Side-chain requirements of a minibinder against the ribonuclease VapC

A protein surface that mixes hydrocarbon with charge poses a double problem: a binder must shield the nonpolar groups from water without stranding the charged ones. The site considered here, on the bacterial ribonuclease VapC, was of this kind, with leucine, phenylalanine, alanine and methionine lying among arginines and small polar residues. All structures and binding effects described here were predicted by models, and experiments might show otherwise.

Target sequence: MGTRLLDTNIVSYLFKGHSLAAAYRPHLAGHTMAVCFMTEAELFEGALRARWGSRRWARLEALLSTFLYIPSSPDLSRGWAQVRTERQTQPIGAADAWIAAAALVHGCELVTHNPSDFQGIAGLTVISAAP

Starting minibinder, 79 residues: MFQELIAFAYEAVRTNSEDDIDFLIEILELILESESHDGDDHDDDFTRRYGGGHDHYYASIYQLRQALEYLRRWKREHR

Folding the sequences together gives this model.
């Protein structure tokens, strides 16, 4: 029913055919899957660092084409600042803050294998199959 | 909308890339799973997510199912 925003690790599980992808399938099937620009950037960084050839790049681009893409925007920048300020005494990483802001601004439920990274962010719904 | 995914599927078959074919089957099954639970109502997230109006939705689903069958045929023939 609602939109599921995937963090970078969840996309990686899908890309690799990781065994954990099966655990997340019930939370993704039947829902719009979305990624924000920061997840795209992180995946591209990984591909460049690992010096991927054209085949692996094409596979990544094919996967990304299935997602609703959330670009940067002034609303996202404001959301990012709000998340970072809310967590100033328990800092959140800059990339995770963009992902959290994307979920908040666009009303998505965040799917992550690291739910503790997003703990205590007001209004954020977190879905996880982590123990 | 799904053109990159469909193009990659035909390229994976052309190059006999079983790893990419397995990946694509899993992804296409994930995408198409939403079809089976709402058979009578197609003004849902999938149409909004993947573009176009009602007619474009059905054309897109048809193309994805054709790609999936093409990949599954390859698996049957290369068992």
């Amino acid at each position: 029913m609602g939109t599921r925003l995937l963090d970078t690790n969840i996309v990686s599980y899908l890309f690799k055919g990781h065994s954990l992808a099966a655990a997340y399938r019930p939370h993704l099937a039947g829902h719009t899957m979305a990624v924000c620009f920061m997840t795209e950037a992180e995946l591209f960084e990984g591909a460049l660092r690992a010096r991927w050839g054209s085949r692996r790049w094409a596979r990544l681009e094919a996967l990304l084409s299935t997602f609703l893409y959330i670009p940067s925007s002034p609303d996202l920048s404001r959301g990012w600042a709000q998340v970072r300020t809310e967590r100033q005494t328990q800092p959140i990483g800059a990339a995770d803050a963009w992902i959290a802001a994307a979920a908040l601004v666009h009303g998505c439920e965040l799917v992550t294998h690291n739910p503790s990274d997003f703990q205590g962010i007001a209004g954020l719904t977190v879905i996880s199959a982590a123990p | 909308m799904f053109q990159e995914l469909i193009a990659f599927a035909y390229e994976a078959v052309r190059t006999n890339s079983e790893d990419d074919i397995d990946f694509l089957i899993e992804i296409l099954e994930l995408i198409l799973e939403s079809e089976s639970h709402d058979g009578d109502d197609h003004d849902d997230d999938f149409t909004r997510r993947y573009g176009g109006g009602h007619d474009h939705y059905y054309a897109s689903i048809y193309q994805l199912r054709q790609a999936l069958e093409y990949l599954r045929r390859w698996k049957r023939e290369h068992r």

The starting binder engaged VapC mainly through its first two helices. From the first, L5 and F8 lay against the target helix bearing A58, R59, A62 and T66. From the second, F23, I27, L30 and I31 covered a stretch running from target F15 and L63 to L28, M33 and T66, while binder D19, D20 and E33 paired with target arginines. Each variant was compared with the parent sequence, meaning the best design up to that point. All mutations were in the binder.

The mutation D41->E lengthened an acidic loop residue that had no lasting contact with VapC. The predicted direction of binding was downward, and the parent sequence was kept. The variant could not be placed reliably on the target, and the contacts did not explain why so conservative a change should matter.

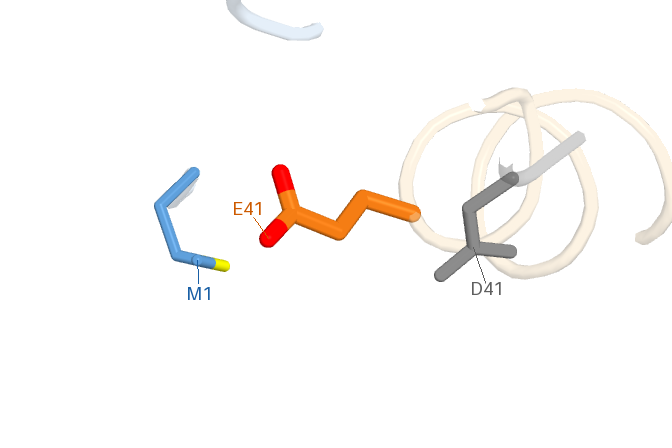
D41->E near target M1, with the variant laid onto the earlier pose; in close-ups the old side chain is gray, the new one orange and target residues blue. Only one of the repeated predictions is pictured each time, with dashes for its possible hydrogen bonds; some don't hold up in repeat predictions, and the text doesn't count them.

R49->W altered a third-helix arginine that hydrogen-bonded to the backbone of target H31 and rested against T32. Checked in silico, the exchange looked neutral and was not adopted. The tryptophan lay instead against target L68, I70 and H106, and binder F2 and L5 gained contacts with target T66 and S65, respectively. One peripheral interaction had apparently been traded for another of similar worth.

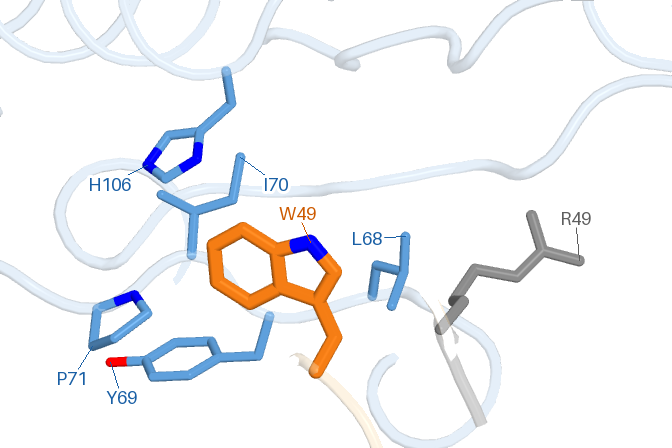
R49->W with target L68, I70 and H106, the old binder laid onto the new pose.

E4->P + R49->Q changed the same arginine together with a first-helix glutamate that lay against target S65. This variant behaved as a greatly improved binder in the predictions and became the parent sequence. P4 touched target E61 as well as S65, and binder F2 reached target T66, while Q49 made no persistent contact. Proline is often tolerated at the start of a helix, and here it may have removed an unfavorable charge near target E61, although neither mutation was tested alone.

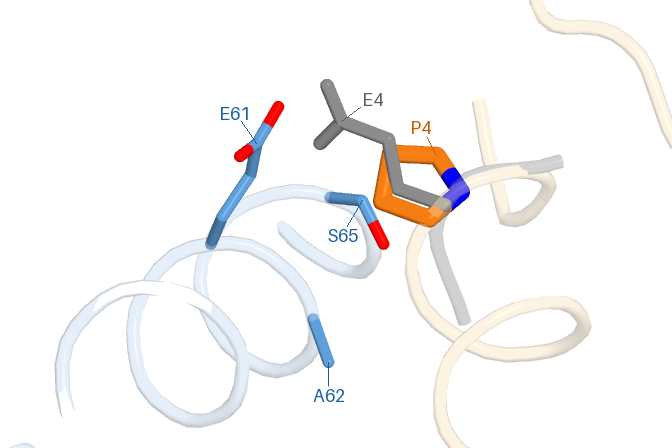
E4->P beside target E61, A62 and S65.

L5->E put a carboxylate in place of the leucine covering target A62 and T66. Modelled binding moved sharply downward, and the variant was discarded. E5 held no stable contact, and the binder settled differently: its F8 left target A58 and gained S65 and T66, while its F2 and P4 lost contacts. Burying a charge against alanine and threonine would probably have cost hydration with little in return.

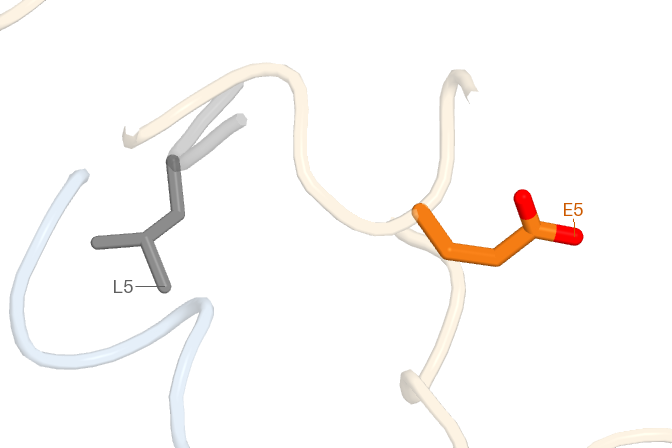
L5->E, the old binder laid onto the new pose, with no target residue close enough to be drawn.

F23->Q replaced the second-helix ring that sat among target F15, R59 and L63. On computational assessment this was a severe downgrade, and the parent sequence stood. No dependable arrangement of the complex emerged. A smaller, polar amide was presumably a poor substitute for a ring that could cover both hydrophobic side chains and the aliphatic stem of the arginine.

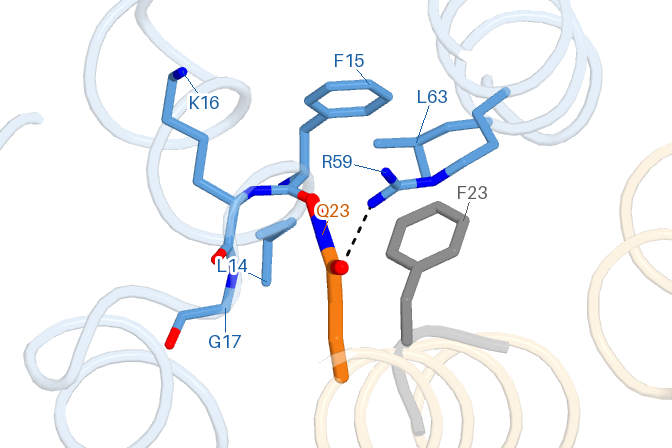
F23->Q with target L14, F15, R59 and L63.

F8->L + L30->E altered two nonpolar contacts at once. F8 had lain along target R55, A58, R59 and A62, and L30 against target R25, L28, A29 and M33. The variant was predicted to be a badly compromised binder and was dropped. Its position on VapC was uncertain. Either the reduced surface at position 8 or the charge brought against a largely nonpolar patch at position 30 could have been responsible.

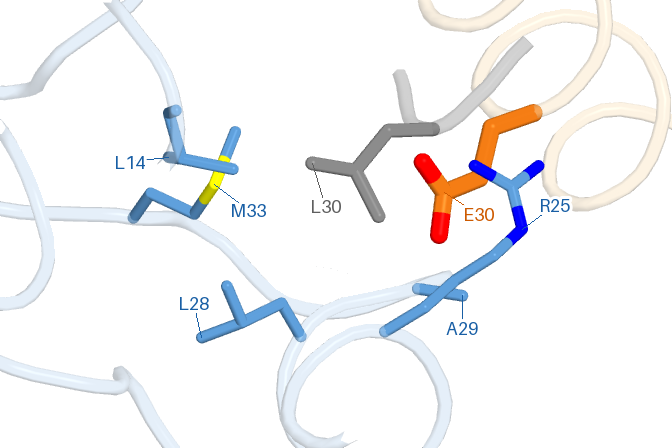
L30->E with target R25, L28, A29 and M33, the variant laid onto the earlier pose.

P4->V + S17->K + L30->A changed the proline beside target E61 and S65, a loop serine hydrogen-bonded to target R55, and the leucine at the L28 and M33 patch of VapC. The computed effect on binding was strongly negative, so none was retained. The model found no convincing placement. Lysine might have been repelled by R55, and alanine would have left the patch poorly covered, but the three effects could not be separated.

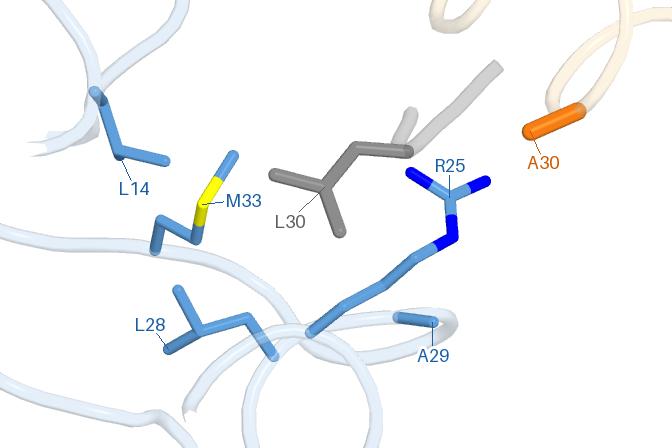
L30->A with target R25, L28, A29 and M33, the variant laid onto the earlier pose.

M1->K + D19->E + L30->F involved a terminal methionine that grazed target S65, an aspartate paired with target R59, and the same leucine. Evaluated in silico, the combination looked far weaker and was rejected. Yet E19 kept the salt bridge, F30 touched the same residues as leucine, and K1 hydrogen-bonded to the backbone of target S65 and F67. Elsewhere, binder Y50 gained a hydrogen bond to target T66, but F2 and L5 lost that residue and S17 lost target R55. A bulkier ring may have disturbed the fit, though no single cause was established.

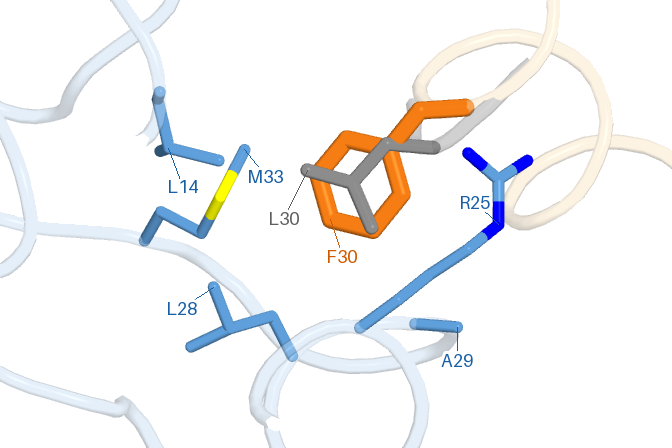
L30->F with target R25, L28, A29 and M33.

E29->Q neutralized a second-helix glutamate that had a backbone hydrogen bond with target R25. The variant behaved much like the parent sequence in the model and was not taken forward. Q29 only brushed R25, and binder T15 met target R55 as S17 lost its bond there. The charge at position 29 therefore seemed to contribute little.

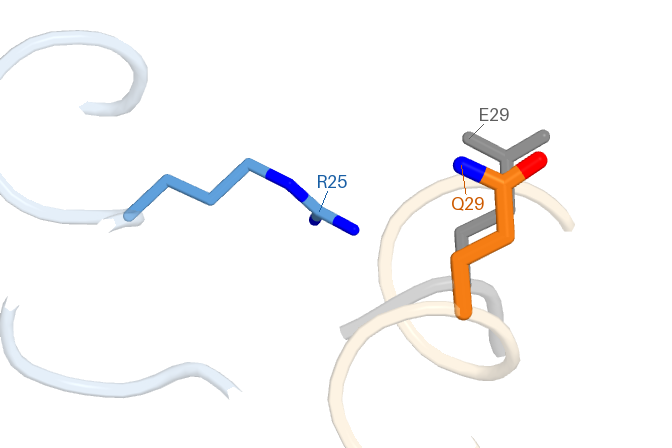
E29->Q beside target R25.

S60->I replaced a fourth-helix serine that made no regular contact with VapC. Predicted binding moved upward, and this variant became the parent sequence. The isoleucine also stayed clear of the target, although binder Q49 now lay against target L68. The benefit may have been indirect, through better helix formation or internal packing, but the contacts did not settle this.

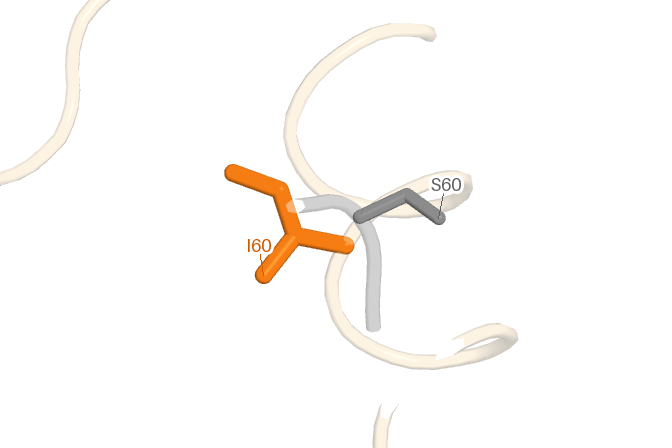
S60->I, with no target residue close enough to be drawn.

F8->W enlarged the ring lying along target R55, A58, R59 and A62. The computational check indicated a large loss of binding, and phenylalanine was retained. The complex could no longer be modelled with confidence. Since both residues are aromatic, shape was the likelier cause: the shallow surface formed by the alanines and arginine stems may not have accommodated an indole.

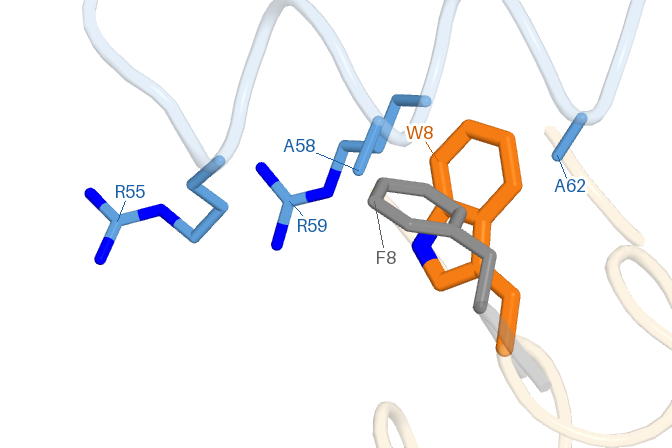
F8->W with target R55, A58, R59 and A62.

I27->M + F46->V changed an isoleucine resting on target L63 and a third-helix phenylalanine that scarcely reached target T32. The variant was modelled as roughly equivalent to the parent sequence, which was kept. M27 extended to target L14 while retaining L63, and V46 had no lasting contact. Binder M1 gained target F67, and Q49 lost target L68. Position 27 appeared to accept another nonpolar side chain, unless the two mutations offset each other.

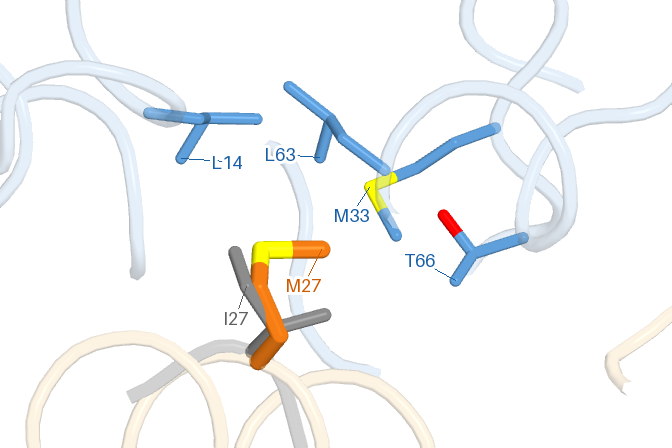
I27->M with target L14, M33, L63 and T66.

D20->Q removed the carboxylate that bridged target R55 and R59. The expected effect on binding was steeply downward, and the mutation was rejected. Glutamine kept only a hydrogen bond to R59, and the binder moved, separating its D19 from target R59 and its F23 from target L63. The paired salt bridges had probably held the start of the second helix in register.

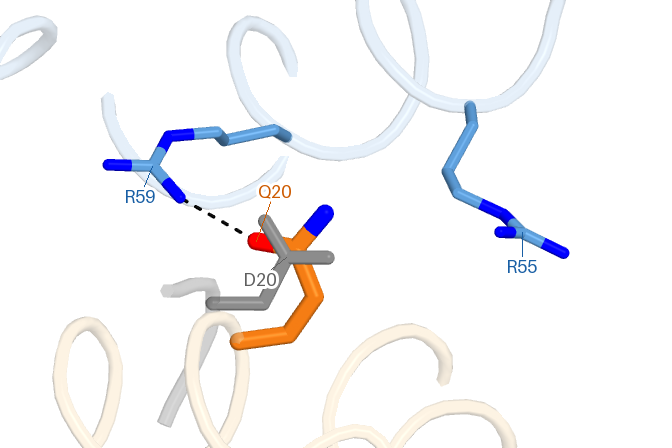
D20->Q with target R55 and R59.

M1->G + L30->R replaced the methionine loosely adjoining target S65, T66 and F67, and the leucine then contacting target L14, R25, L28, A29 and M33. Tested in silico, this looked like a major downgrade and was set aside. No reliable bound structure was obtained. Arginine was the more plausible cause, since it would bring a positive charge onto a nonpolar patch beside target R25, but glycine was not excluded.

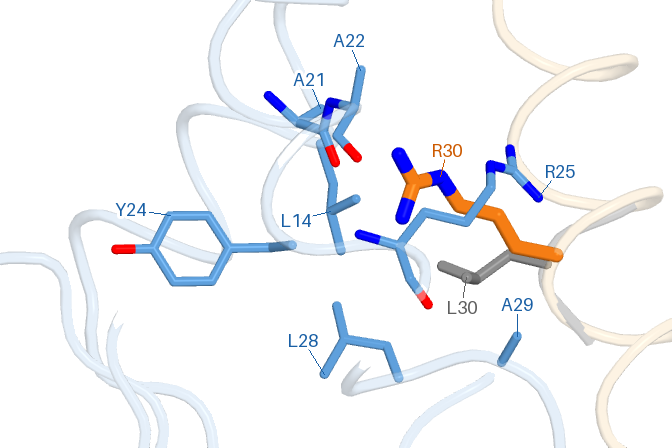
L30->R with target L14, R25, L28 and A29, the variant laid onto the earlier pose.

D45->L altered a third-helix aspartate that only skimmed target M1, T3 and T32. The variant behaved as an equivalent binder in the predictions, leaving the parent sequence unchanged. Leucine met target I70 and H106, and binder E29 made a backbone hydrogen bond with target R25. As with W49, covering this outlying surface seemed to bring no net benefit.

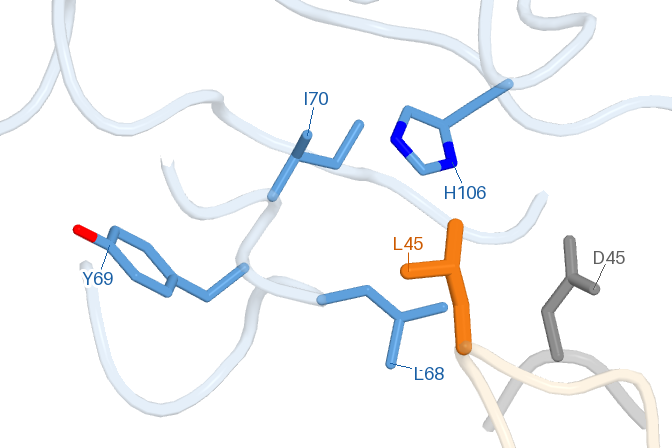
D45->L with target L68, I70 and H106, the old binder laid onto the new pose.

L5->V + S17->D + I31->V changed the leucine at target A62, S65 and T66, the serine by then only brushing target R55, and an isoleucine against target T66. The computed direction was upward, and the variant became the parent sequence. Both valines preserved their predecessors' contacts, while D17 lay against R55 and formed a salt bridge with it. That new charge pair was a plausible source of the gain, though it was not isolated.

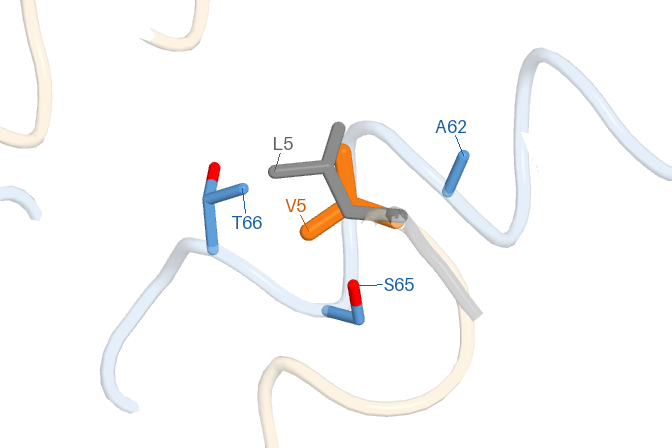
L5->V with target A62, S65 and T66.

I27->M + L30->W changed the isoleucine on target L63 and the leucine on target R25, L28, A29 and M33. Modelling indicated much poorer binding, and the variant was not kept. M27 added target T66, W30 gained target L14 but lost A29, and binder P4 touched target E61. Because methionine had been tolerated in an earlier variant, the bulk of tryptophan was the likelier liability.

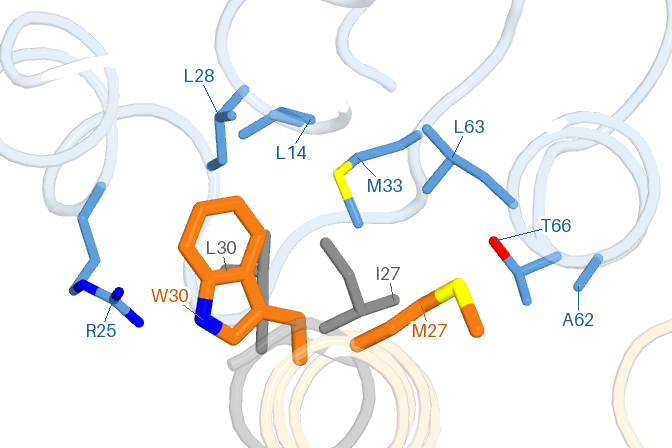
I27->M + L30->W with target L14, R25, L28, M33, L63 and T66.

The best design overall thus carried E4->P + L5->V + S17->D + I31->V + R49->Q + S60->I. It was predicted to bind far better than the starting design, through a confidently modelled interface.

Final sequence: MFQPVIAFAYEAVRTNDEDDIDFLIEILELVLESESHDGDDHDDDFTRQYGGGHDHYYAIIYQLRQALEYLRRWKREHR

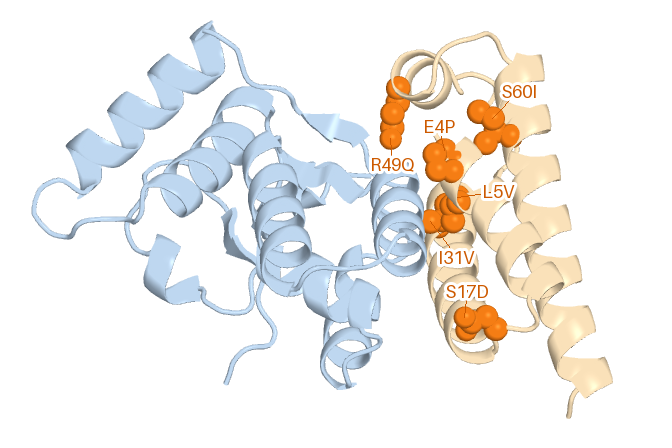
The whole final complex, with the target pale blue, the binder pale orange and the side chains that differ from the start as orange spheres.

Taken together, the predictions favored a closely fitted nonpolar core with acidic residues at its edge. They favored an aliphatic residue at binder position 5 against target A62 and T66, phenylalanine at 8 along target A58 and R59, and phenylalanine at 23 against target F15 and L63. Isoleucine or perhaps methionine suited position 27, and valine or isoleucine position 31. Leucine was preferred at 30, over target L28 and M33, where every replacement accompanied a large predicted loss, though always alongside other mutations. Target R55 and R59 called for the carboxylate of binder D20, probably assisted at R55 by D17. Proline at 4, glutamine at 49 and valine at 5 and 31 were supported only in combination, whereas isoleucine at 60 helped on its own, away from the interface. The predictions argued against polar or charged residues in the core, larger rings at 8 and probably 30, and neutralizing D20, and they offered no clear reward for extending toward target I70 and H106.